# Mutating a nanobody against HapK

Our target was the REDY-like protein HapK from Actinomycetes.

Target sequence: MAVSAINMFRLRPGVDAADFESFSAELDRPTCLQFDVVLDFNVYLVDDGDPAHPHVIEVMTVASWPEWEKVRDNASELRPVVSRFDELVEPGSVTTYLTRHSLLPQEI

Starting nanobody, numbered sequentially along the chain: QVQLVETGGGLVQPGGSLRLSCTASGFTLDSKAPTWYRQAPGKQRELVAVIFNYDGWTNYTDSVRGRFTISRDNTKNMVYLQMNSLKPEDTAVYYCNVAGLKSWGQGTQVTVSS

All structures and binding effects here were computed, and would need experiments to confirm them.

## W57R and N59L

Predicted binding under W57R and N59L was severely impaired. In CDR2, W57 had rested against the target's P80, R84 and E87 and hydrogen-bonded to E87, while N59 had hydrogen-bonded to the target's S83. The double mutant could not be placed reliably, and either mutation might have been responsible.

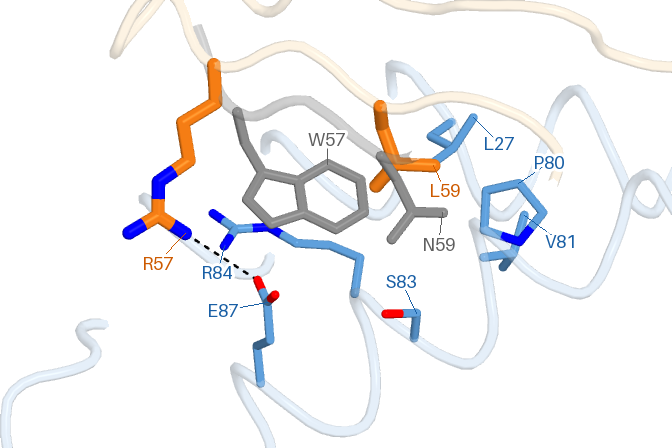
W57R and N59L near the target's P80, S83, R84 and E87, with old side chains gray, new ones orange and target residues blue. Dashes in these pictures mark polar contacts in a single prediction; the text goes by what most predictions agree on, which may be fewer bonds.

## W57N

Now, when it came to W57N alone, modelled binding got much worse, with no trustworthy pose. Asparagine can form hydrogen bonds, but probably could not replace the broad ring lying across the target's helix.

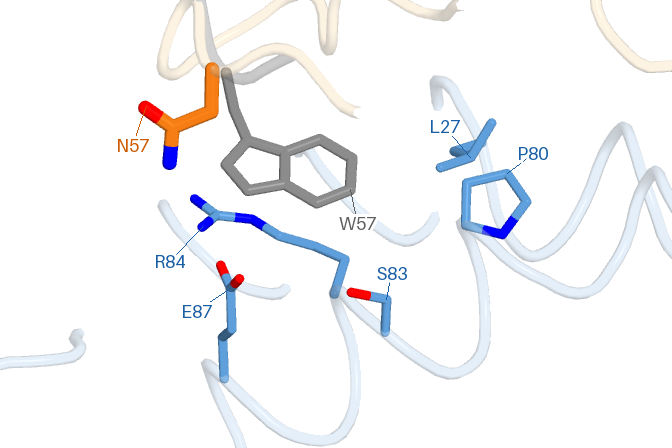
W57N laid onto the earlier pose, near the target's P80, R84 and E87.

## W57Y

If W57Y were made, binding would probably be badly compromised. Even this aromatic replacement left the pose uncertain, suggesting that tryptophan's larger ring, or the geometry of its bond to the target's E87, mattered.

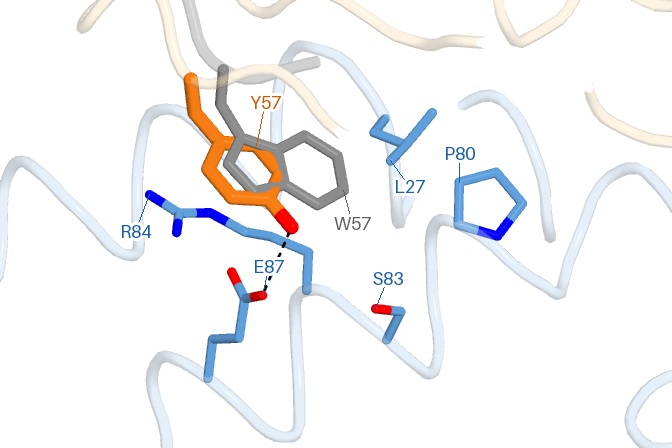
W57Y beside the target's P80, R84 and E87.

## A33E and D55Q

Computed binding under A33E and D55Q fell sharply, and no dependable pose emerged. A33, in CDR1, had touched the target's E26, so glutamate there may have brought like charges together. Glutamine at 55 also gave up the charge behind a salt bridge to the target's R84.

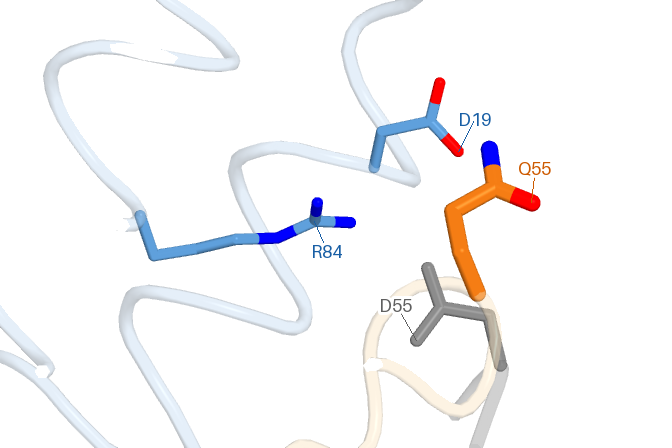
D55Q laid onto the earlier pose, with the target's D19 and R84.

## K32N and G100T

With K32N in CDR1 and G100T in CDR3, predicted binding got better, giving us a new best design so far. Both positions only grazed the target, before and after. The visible gains were nearby: the binder's A33 formed a backbone-to-backbone hydrogen bond with the target's E26, and its N53 added a hydrogen bond and packing there. Perhaps the loops had settled closer, but this design could not separate the two mutations.

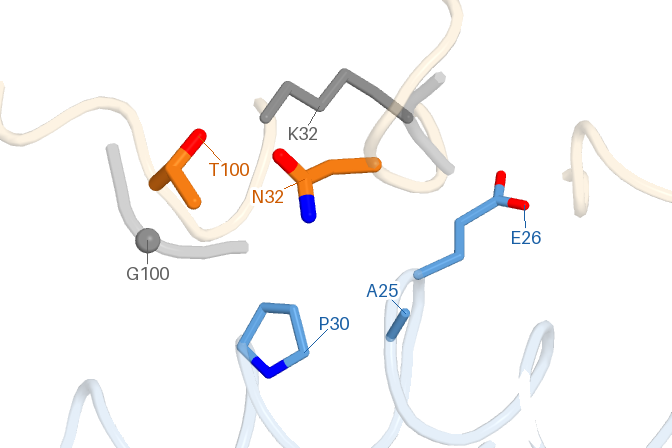
K32N and G100T with the target's A25, E26 and P30.

## A33V and Y54W

Had we made A33V and Y54W, binding would probably have suffered greatly. A33 had sat snugly against the target's E26, and CDR2's Y54 had hydrogen-bonded to the target's D19 and touched S22. Both side chains grew, so crowding could explain why no convincing pose remained.

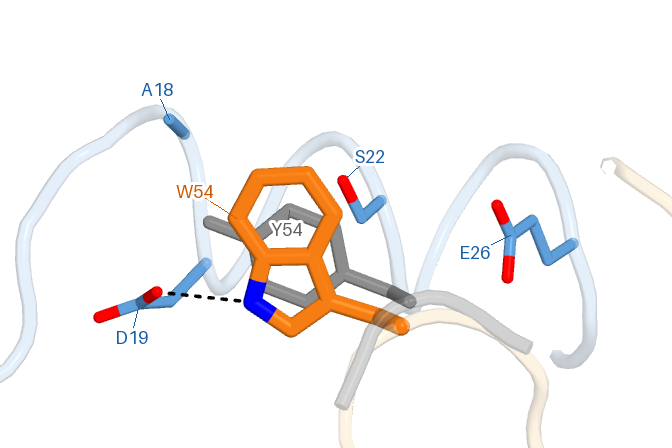
Y54W near the target's A18, D19, S22 and E26.

## L29S and F52L

Modelled binding under L29S and F52L was improved, and we carried both forward. Position 29, in CDR1, made no lasting target contact with either residue. In CDR2, F52 had touched the target's S22, F23 and E26, whereas leucine met E26 and L27. The binder's Y54 also traded the target's D19 for A18. Leucine may have fitted this helix better, although an indirect effect of L29S remained possible.

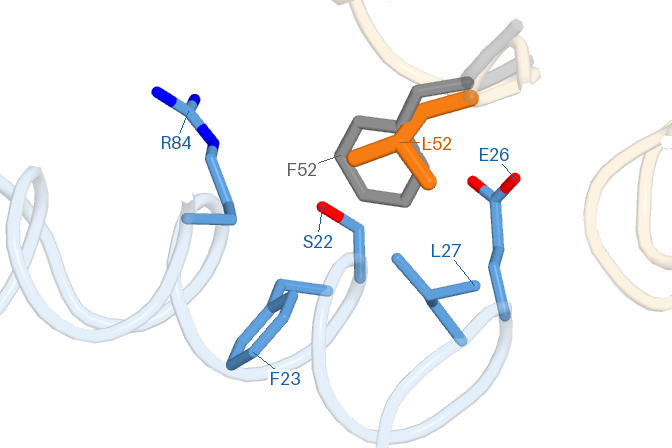
F52L among the target's S22, F23, E26 and L27.

## N53Y and L101Y

When it came to N53Y and L101Y, expected binding got worse. Tyrosine at 53 kept the backbone hydrogen bond to the target's E26 but lost the packing, and the binder's N32 slipped off the target's P30. Position 101, in CDR3, never engaged the target steadily, which made 53 the likelier culprit.

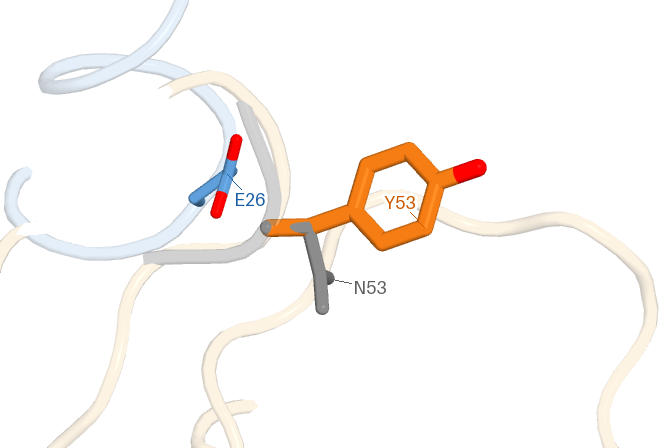
N53Y beside the target's E26.

## L52N and D55E

If L52N and D55E were introduced, binding would probably be much weaker. The model offered no reliable pose. Asparagine put a polar group where leucine had met the target's L27, while glutamate kept the charge at 55 but may have been too long for the bridge to the target's R84.

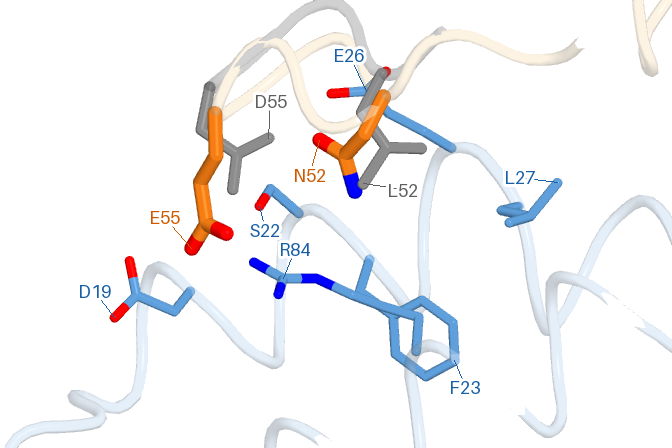
L52N and D55E laid onto the earlier pose, near the target's F23, L27 and R84.

## L52F and N53V

Predicted binding under L52F and N53V was greatly impaired. The restored phenylalanine touched the target's F23 and L27 but left E26. Valine at 53 kept both the backbone bond and the packing with the target's E26. Such modest contact changes did not explain so large a loss.

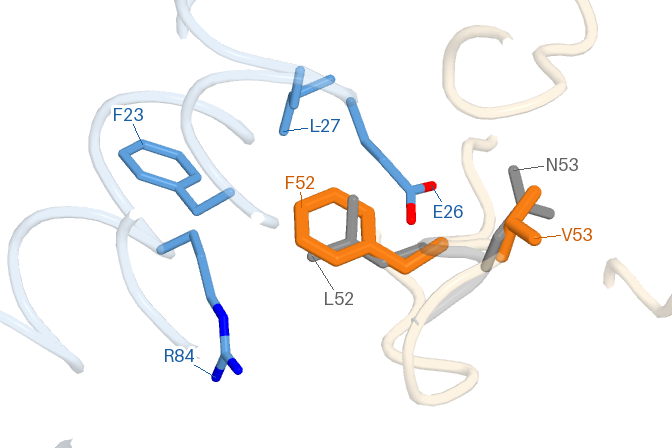
L52F and N53V with the target's F23, E26 and L27.

## T100G

Now, with T100G, computed binding got much better, and this became the best design so far. Like threonine, the restored glycine only brushed the target's P30, T31 and Q34. But its CDR3 neighbors gained: A99 reached the target's L27, and K102 formed a salt bridge with the target's D36. Glycine's small size or flexible backbone probably let the loop settle. In hindsight, K32N had likely driven the earlier paired gain.

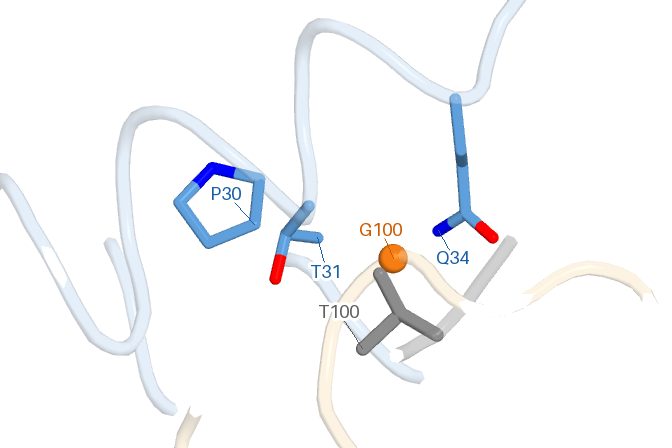
T100G near the target's P30, T31 and Q34.

## G100N

Had G100N been made, binding would probably have been compromised. Asparagine did pack against the target's P30 and Q34, but the binder's A99 lost the target's L27, and its K102 lost the bridge to D36. As with threonine, a side chain here seemed to come at the neighbors' expense.

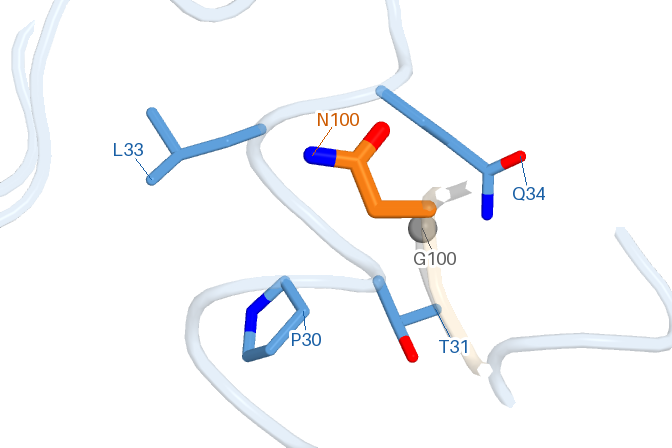
G100N beside the target's P30, T31 and Q34.

## L52I

Modelled binding under L52I was essentially preserved, so we stayed with leucine. In the best design so far, L52 touched the target's F23, E26 and L27. Isoleucine kept the two hydrophobic partners, which apparently sufficed.

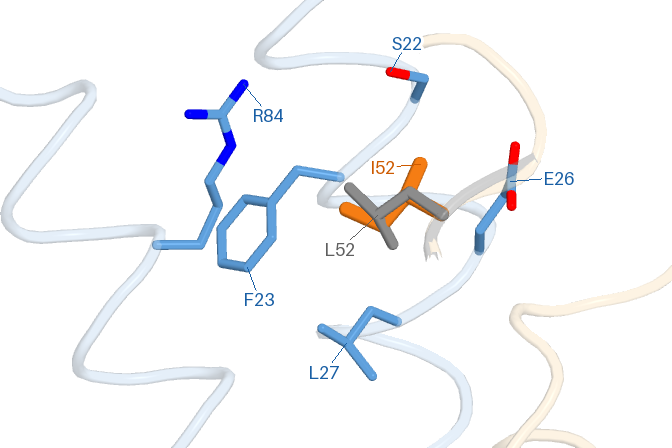
L52I among the target's F23, E26 and L27.

## L52Y and Y54L

As for L52Y and Y54L, predicted binding got far worse, leaving no credible pose. Tyrosine brought bulk and a hydroxyl to a site that had suited leucine and isoleucine, while position 54 lost the ring that had lain against the target's A18 and S22. Either could have done the damage.

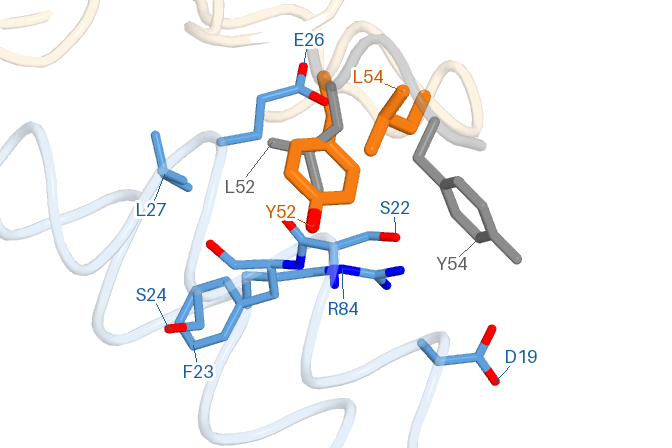
L52Y and Y54L near the target's S22, F23, E26 and L27.

## A33N

If A33N were made, binding would probably be severely weakened. Asparagine hydrogen-bonded to the backbone of the target's E26, but alanine's backbone-to-backbone bond disappeared. The binder's N32, N53 and A99 also lost contacts with the target's P30, E26 and L27, respectively. The larger side chain seemed to wedge the surfaces apart.

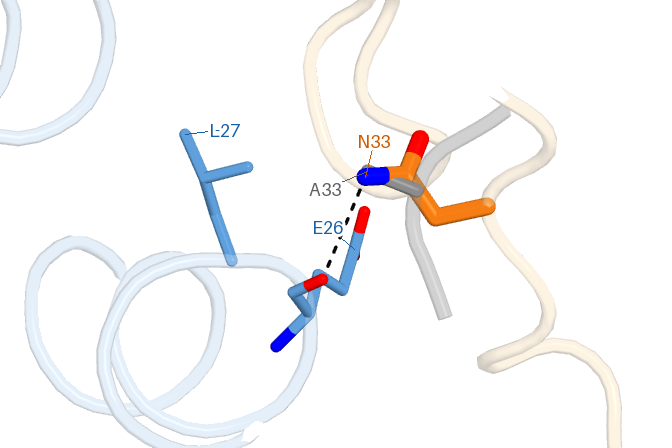
A33N beside the target's E26 and L27.

## N32Y and Y54R

Expected binding under N32Y and Y54R was about the same, and we kept neither. Arginine retained tyrosine's contacts and added salt bridges to the target's D16 and D19, while the binder's N59 and Y60 gained hydrogen bonds to the target's R79. However, Y32 touched the target's P30 but no longer E26, the binder's N53 lost a hydrogen bond to that glutamate, and its R65 approached the like-charged target R79. Gains and losses may have cancelled.

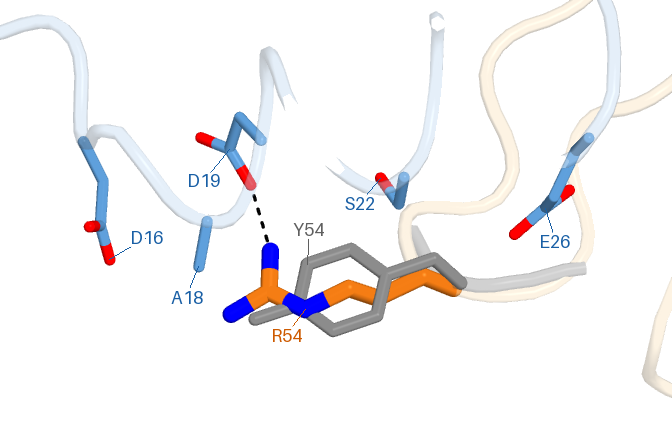
Y54R near the target's D16, A18, D19 and S22.

## What HapK wants from a binder

The best design overall carried L29S, K32N and F52L, with glycine back at 100, and was predicted to bind far better than the start.

Final sequence: QVQLVETGGGLVQPGGSLRLSCTASGFTSDSNAPTWYRQAPGKQRELVAVILNYDGWTNYTDSVRGRFTISRDNTKNMVYLQMNSLKPEDTAVYYCNVAGLKSWGQGTQVTVSS

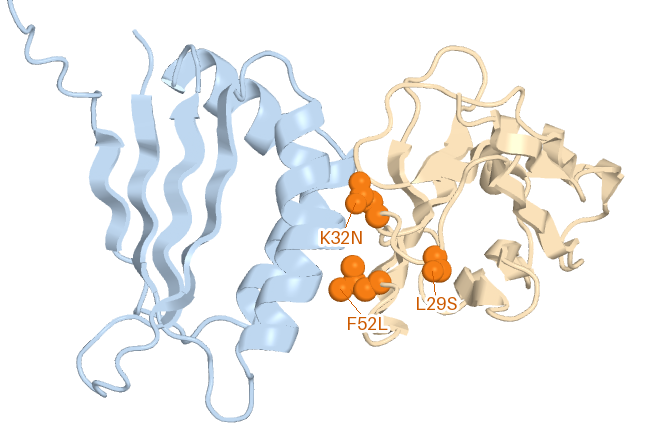
The final complex, with the target pale blue, the binder pale orange and side chains that differ from the start as orange spheres.

The predictions favored a close fit against two helical stretches of the target. On the first, the target's E26 took hydrogen bonds from the binder's A33, N53 and Y54, with N32 packed alongside. Position 33 did best with tiny alanine, and 52 with leucine or isoleucine against the target's F23 and L27.

On the second, the predictions favored tryptophan at 57 across the target's P80, R84 and E87. The binder's D55 bridged to R84 and its N59 bonded to S83, though both were only mutated in pairs. Framework residues Y37, L47 and V50, never varied, covered the target's S76, E77 and P80. In CDR3, glycine at 100 appeared to let the binder's A99 and K102 reach the target's L27 and D36.

So the models argued against enlarging 33, replacing W57 or adding a side chain at 100 and, less certainly, against polar or aromatic residues at 52. A new contact was no guarantee of better predicted binding when its neighbors lost theirs.